A binder at this site has to cover exposed nonpolar side chains on helices while finding hydrogen-bond partners for the backbone and polar groups around them. The target here was a HIT domain-containing protein from Gammaproteobacteria, and the binder was a nanobody. All structures and effects on binding described here came from a structure prediction model, with none measured at the bench.

Target sequence: MSTFQLAPELVRDCIELTDWPLCKLLLLNDSQYPWFILVPRVSGMREIIDLSAEQQQLFWQESAQLSHLIKAVFNPHKLNVAALGNMVPQLHVHHIARFEHDAAWPKPVWGLLPPIPYSDQQIAEIKQALDI

Starting nanobody: QVQLQESGGGLVQAGGSLRLSCAASGSVSSLGSMGWYRQAPGKEREFVAAINSEGYTAYRDSVKGRFTISRDNAKNTVYLQMNSLKPEDTAVYYCAAMDKGNRYGWDYWGQGTQVTVSS

The predicted pose of the binder on its target:
């Protein structure tokens, strides 16, 4: 069995929050958006359909759990949920809380503004708020 | 400036029910999400439930199906209906609230109310 490793770009750009049964939960290190990423811990996966049927079910359960937490805690106007991967092909699925007053509204957040890193205190507050 | 006051805690037998309330006062028009956390002696504070201004909810897995969070926006009050209580639910329960637009964590916390579930 191949050992799962998080892509170097995700290690560089994200804060690892916790491991759920299937996915590693990451926070994209840009304090302008509550931007979470689920990465199924299965080696060699590029697309959601590469996962087994059971793994796809687990993925969507974990995506739903995360989505409920983000909506209930952060009160966003909308969630953006997407798998892109043009630059980082390892399967990773974004879950982004969007506000009508956020820095990128109404555009997608990718490639628009330089990131503003979280402070250690802000990371601790997010972990406490989401119980992670 | 918002103040949160919990009520409804107490002693209850296992299998019983309690309803917690948390009333917000002060500059309450700024509030977005409200929620409940709990802390047992010697343990870290843990999430129980949250509800946003539109009624979307999230629950800790161990309470899902037993606890129900609800909110009266006109009264700026959040409730936690706790059914089928277990000794493991014994804790101080804290109300939390977040200003609209805050993206980092809860802005306001109550003083807590004790819930004790005897076996």
């Amino acid at each position: 069995m191949s050992t799962f490793q998080l892509a170097p770009e995700l290690v560089r750009d994200c804060i690892e929050l916790t491991d759920w049964p299937l996915c590693k939960l990451l926070l994209l290190n840009d304090s302008q958006y509550p931007w979470f990423i689920l990465v199924p811990r299965v080696s060699g996966m590029r697309e959601i359909i590469d996962l087994s049927a059971e793994q796809q079910q687990l993925f969507w359960q974990e995506s739903a759990q995360l989505s409920h937490l983000i909506k209930a805690v952060f009160n966003p106007h909308k969630l953006n949920v997407a798998a892109l991967g043009n630059m980082v092909p390892q399967l990773h699925v974004h879950h982004i809380a969007r506000f009508e007053h956020d820095a990128a509204w109404p555009k997608p957040v990718w490639g628009l503004l330089p990131p503003i890193p979280y402070s250690d205190q802000q990371i601790a507050e997010i972990k406490q708020a989401l119980d992670i | 400036q918002v103040q949160l006051q919990e009520s409804g805690g107490g002693l209850v037998q296992a299998g019983g029910s309690l309803r917690l309330s948390c009333a917000a006062s002060g500059s309450v028009s700024s509030l977005g999400s409200m929620g409940w956390y709990r802390q047992a002696p010697g343990k870290e504070r843990e999430f129980v439930a949250a509800i946003n201004s539109e009624g979307y909810t999230a629950y800790r897995d161990s309470v899902k199906g037993r606890f129900t969070i609800s909110r009266d926006n006109a009264k700026n009050t959040v409730y936690l209906q706790m059914n089928s209580l277990k000794p493991e639910d014994t804790a101080v329960y804290y109300c939390a609230a977040m200003d609209k637009g805050n993206r980092y964590g809860w802005d306001y916390w109550g003083q807590g109310t004790q819930v004790t579930v005897s076996s």

Residues are numbered sequentially along each chain, without an antibody numbering scheme. At the start, the nanobody's CDR1 and CDR2 loops lay against the target's H68 to N75 stretch. CDR3 reached target residues including Q32, F99 and Y118, while framework side chains met the target's L69, A129 and D131. This design was the first running best.

## Mutant 1: R103N

R103N, in CDR3, was predicted to bind far worse than the starting design. The arginine had hydrogen-bonded to the backbone of target Q32 and rested against target P34 and F99. The mutant could not be placed reliably, so its contacts were unknown, but asparagine was probably too short to span that distance.

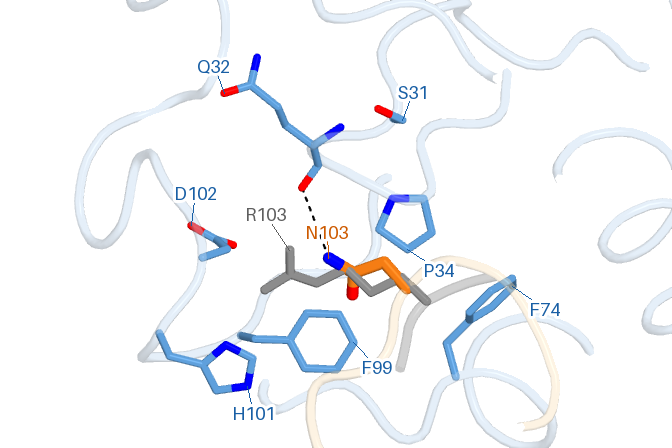
R103N is shown with the old side chain in gray, the new one in orange and target residues, including Q32, P34 and F99, in blue. Each close-up shows one of several predicted models, with close polar atoms joined by dashes; the description keeps to bonds found in a majority of the models.

## Mutant 2: A58L

With A58L in CDR2, predicted binding was far worse. The alanine methyl had sat against target H68 and L69, and no dependable complex emerged with leucine. Although leucine suits nonpolar neighbors, its three extra carbons may have found no room.

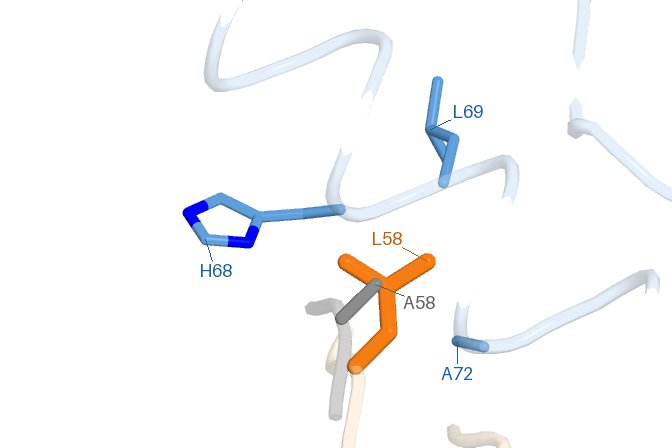
A58L is shown beside target H68, L69 and A72.

## Mutant 3: A50L

The CDR2 replacement A50L was predicted to bind much worse. Binder A50 had touched target A72, and two alanines in contact imply closely spaced backbones. Leucine plausibly forced them apart, though the mutant's placement was too uncertain to confirm this.

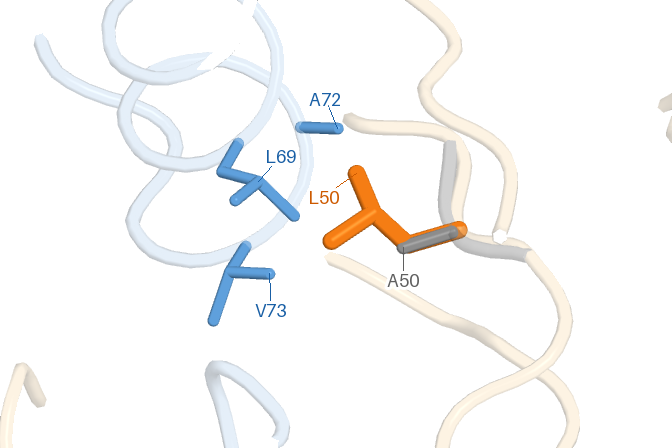
A50L is overlaid on the earlier design's pose, with target L69, A72 and V73.

## Mutant 4: N52Q

N52Q, also in CDR2, made predicted binding far worse. The asparagine had hydrogen-bonded to the target's K71 backbone and to its N75, while touching its A72. Glutamine gave no trustworthy arrangement. It carries the same amide one methylene farther out, which probably spoiled the geometry of those bonds.

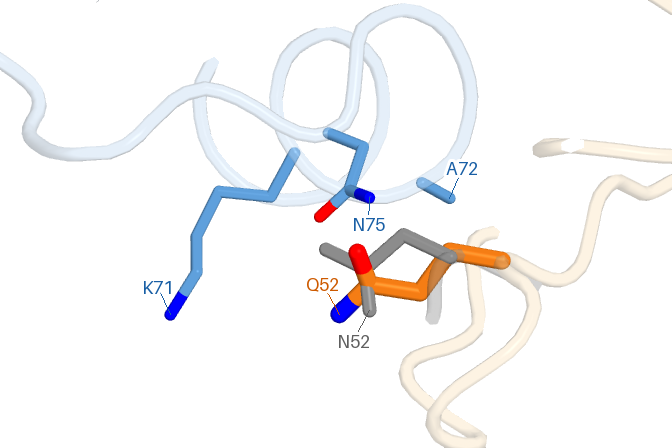
N52Q appears with target K71, A72 and N75.

## Mutant 5: D99L

D99L, in CDR3, was predicted to bind better and became the running best. Neither aspartate nor leucine kept a steady contact with the target, so the contacts did not explain the gain. An effect on the loop's own conformation was one possibility.

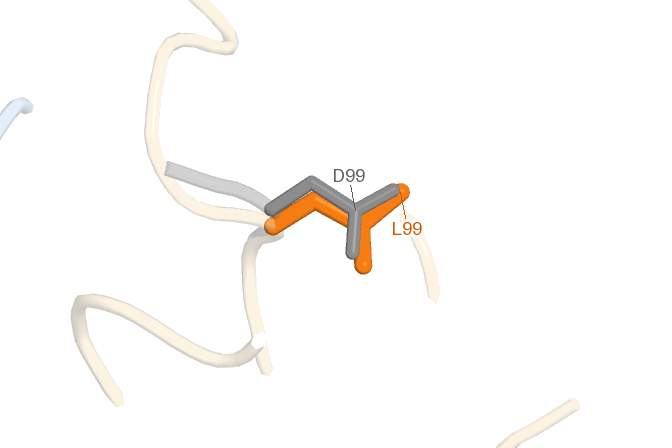
D99L is shown with no target residue near enough to draw.

## Mutant 6: S33N

Added to D99L, the CDR1 replacement S33N was predicted to bind far worse. The serine had nestled against target V73 and hydrogen-bonded to the backbone of target A72 and V73. No reliable complex was found with asparagine, whose larger amide may not have fitted where a hydroxyl did.

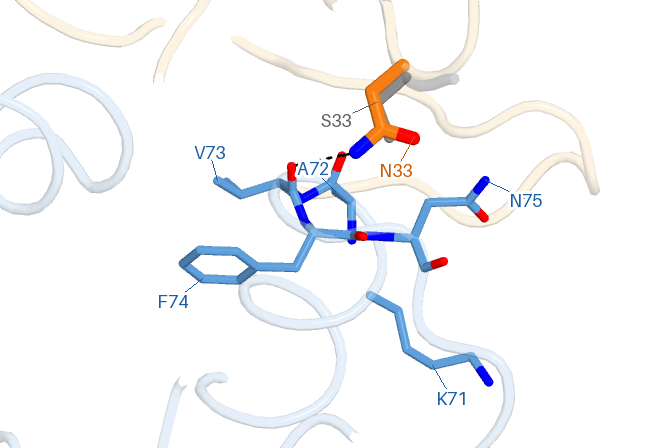
S33N is shown along target K71 through N75.

## Mutant 7: A50M

For A50M in CDR2, the prediction was much worse binding than the running best. The alanine's contact with target A72 gave way to an uncertain placement. Methionine is unbranched and more flexible than leucine, so the shared result pointed to volume as the likely difficulty.

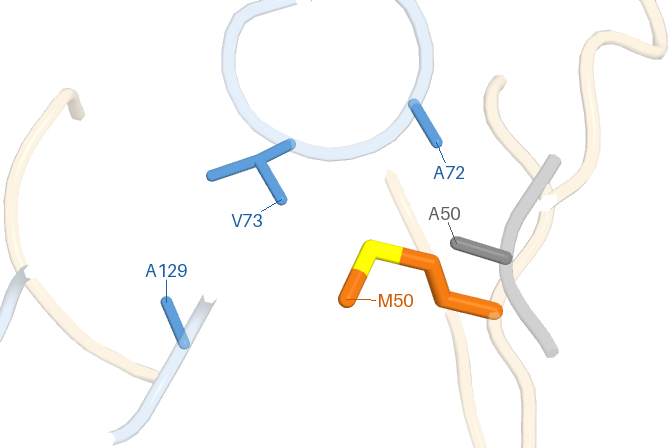
A50M appears beside target A72, V73 and A129.

## Mutant 8: A50F

A50F put an aromatic ring at the same position and was predicted to bind far worse. The nanobody could not be positioned with confidence. Three differently shaped nonpolar side chains had now fared alike, suggesting that the space facing target A72 held little more than a methyl group.

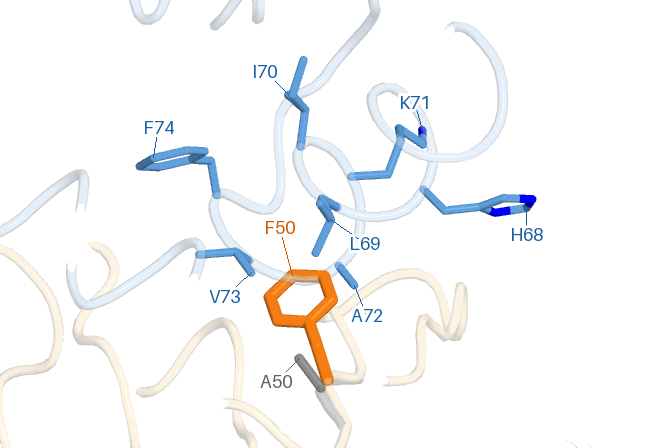
A50F is overlaid on the earlier design's pose, along target H68 through F74.

## Mutant 9: G105N

The CDR3 mutant G105N was predicted to bind much worse. Glycine had only grazed target E125 and A129, and the mutant yielded no dependable structure of the complex. Such light contact explained little, but the loop may have needed glycine's backbone freedom or lacked space for a side chain.

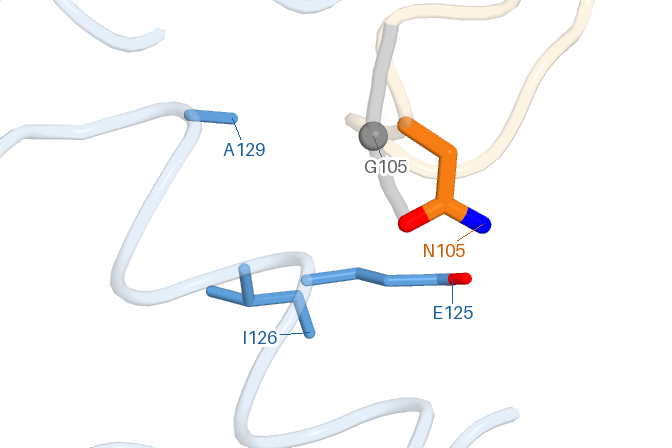
G105N is overlaid on the earlier design's pose, near target E125, I126 and A129.

## Mutant 10: Y56S

With Y56S in CDR2, the nanobody was predicted to bind worse. Both tyrosine and serine touched target K71, so the partner was unchanged. A broad ring can cover more of lysine's hydrocarbon chain than serine can, which may account for the difference.

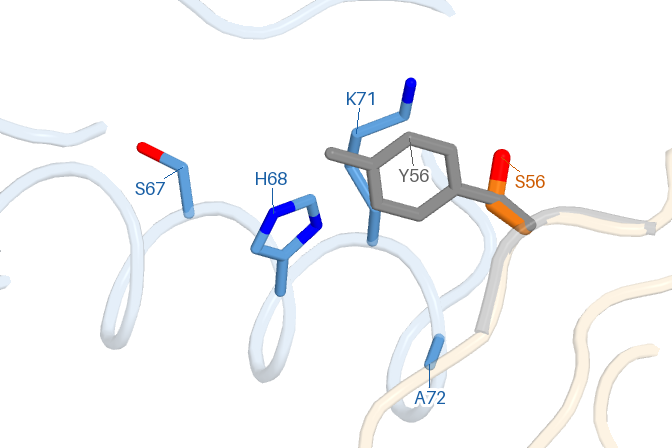
Y56S is shown with target S67, H68, K71 and A72.

## Mutant 11: N52Q

N52Q, this time on the design carrying D99L, was predicted to bind far worse. As before, asparagine had bonded to the target's K71 backbone and N75, whereas glutamine left the binding arrangement unresolved. The CDR3 change apparently did nothing to relax the length requirement in CDR2.

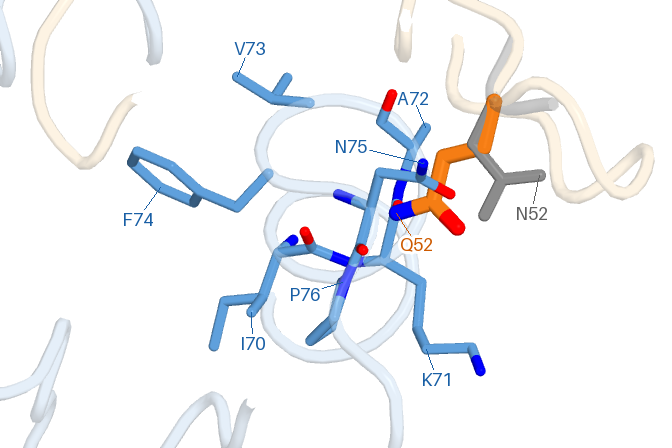
N52Q is overlaid on the earlier design's pose, along target I70 through P76.

## Mutant 12: Y104D

Y104D, in CDR3, led to worse predicted binding. Tyrosine had lain against target Y118 and Q122, hydrogen-bonded to the backbone of target S31, and made a backbone-to-backbone bond with target I126. Aspartate kept only Q122, to which it also hydrogen-bonded. Losing the ring's packing, or placing a negative charge near target E125, could have outweighed that new bond.

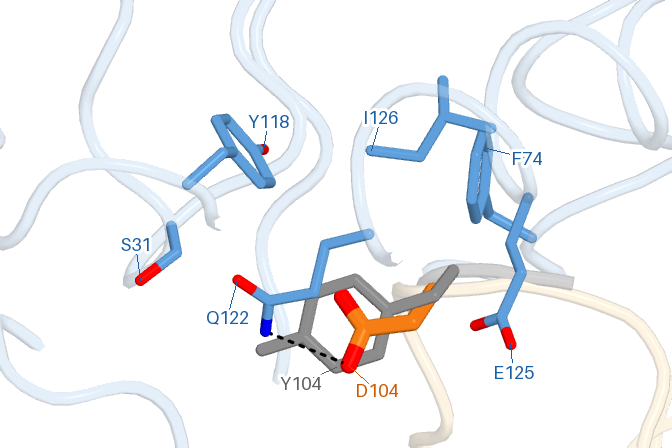
Y104D appears among target S31, Y118, Q122, E125 and I126.

## Mutant 13: R103K

The CDR3 replacement R103K was predicted to bind better, and it joined D99L in the running best. Lysine retained arginine's hydrogen bond to the target's Q32 backbone and its packing against Q32 and P34. It lacked the contact with target F99 in this model but added a bond to the backbone of target S31. Elsewhere, binder E54 gained a salt bridge with target K71. A compact ammonium group may have suited the neighboring backbone carbonyls, though the salt bridge could also have contributed.

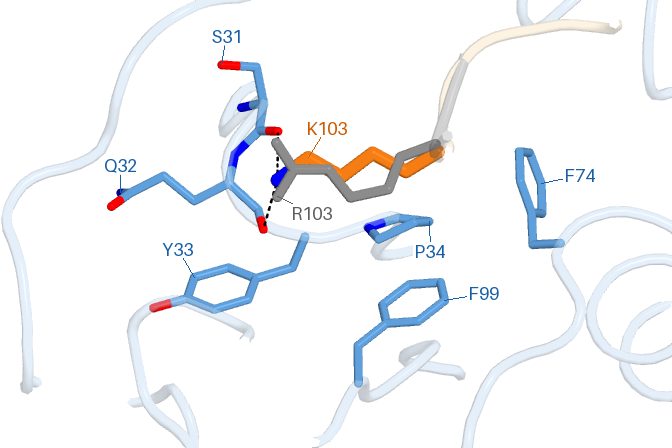
R103K is shown with target S31, Q32, P34 and F99.

## Mutant 14: M98K

With M98K in CDR3, predicted binding was better, and the replacement was carried forward alongside D99L and R103K. Like methionine, lysine lay against target V73 and F74, as its long hydrocarbon stem allows. Meanwhile, binder Y104 lost its hydrogen bonds to the backbone of target S31 and I126. These contacts did not explain the improvement, but they suggested that those two bonds were dispensable.

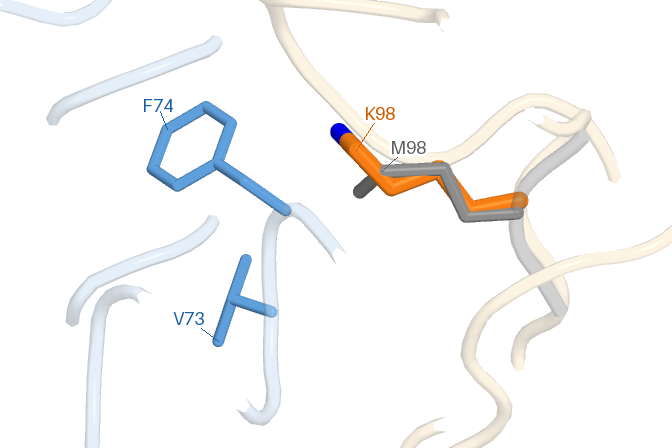
M98K appears beside target V73 and F74.

## Mutant 15: K103F

K103F was predicted to bind far worse than the running best. In that design, this CDR3 lysine touched target Q32, P34 and F99. Phenylalanine kept all three contacts but could not supply the hydrogen bonds to the target's S31 and Q32 backbone. Binder T57 and A58 also lost their contacts with target H68, and binder Y37 traded packing against target A129 for a bond to the backbone of target Q128. Packing alone thus seemed insufficient at position 103.

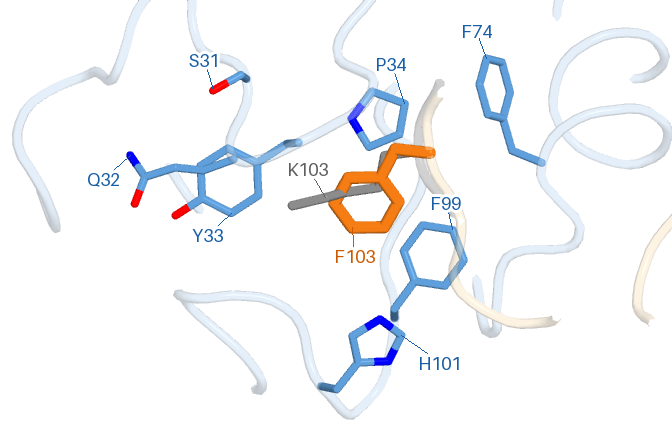
K103F is shown with target S31, Q32, P34 and F99.

## Mutant 16: K98Y

For K98Y in CDR3, much worse binding was predicted. Lysine had rested on target V73 and F74, while tyrosine produced no credible placement. Since both methionine and lysine had been accommodated, the position probably suited a slender, flexible chain better than a rigid ring.

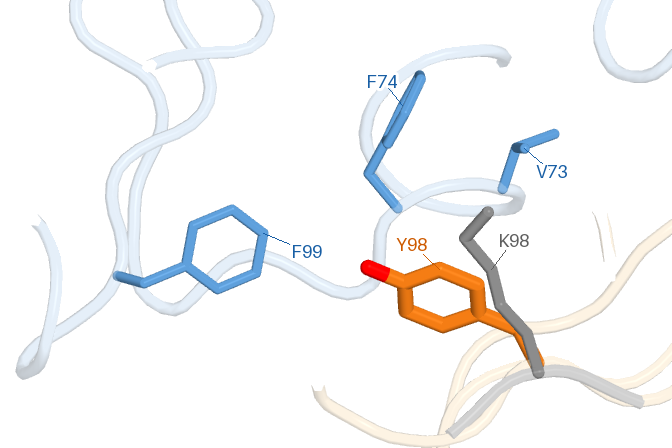
K98Y is overlaid on the earlier design's pose, with target V73, F74 and F99.

## The resulting design

The best design overall was M98K/D99L/R103K. It was predicted to bind far better than the starting nanobody, and its interface was modelled with confidence.

Final nanobody: QVQLQESGGGLVQAGGSLRLSCAASGSVSSLGSMGWYRQAPGKEREFVAAINSEGYTAYRDSVKGRFTISRDNAKNTVYLQMNSLKPEDTAVYYCAAKLKGNKYGWDYWGQGTQVTVSS

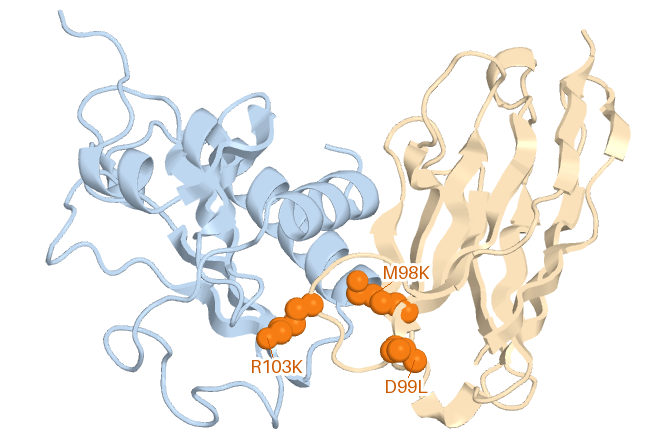
The whole final complex is shown with the target in pale blue, the binder in pale orange and side chains that differ from the start as orange spheres.

## What this target wants

Along the target's H68 to N75 stretch, the predictions favored small binder side chains: A50 and A58 for close packing, and S33 and N52 for short hydrogen bonds to the backbone. Binder Y56 was preferred to serine against target K71, which also paired with binder E54. Binder Y37, F47, S53, R60 and W106 contributed further contacts but were never varied.

In the binder's CDR3, the predictions favored a long, positively charged hydrogen-bond donor at 103, with lysine the best of those tried. They also favored flexible lysine at 98, tyrosine at 104, glycine at 105 and leucine at 99, the last without any steady target contact. The changes to avoid, by these predictions, were added bulk at binder positions 33, 50, 52, 58 and 105, aromatic rings at 98 or 103, and short polar substitutes at 56, 103 or 104.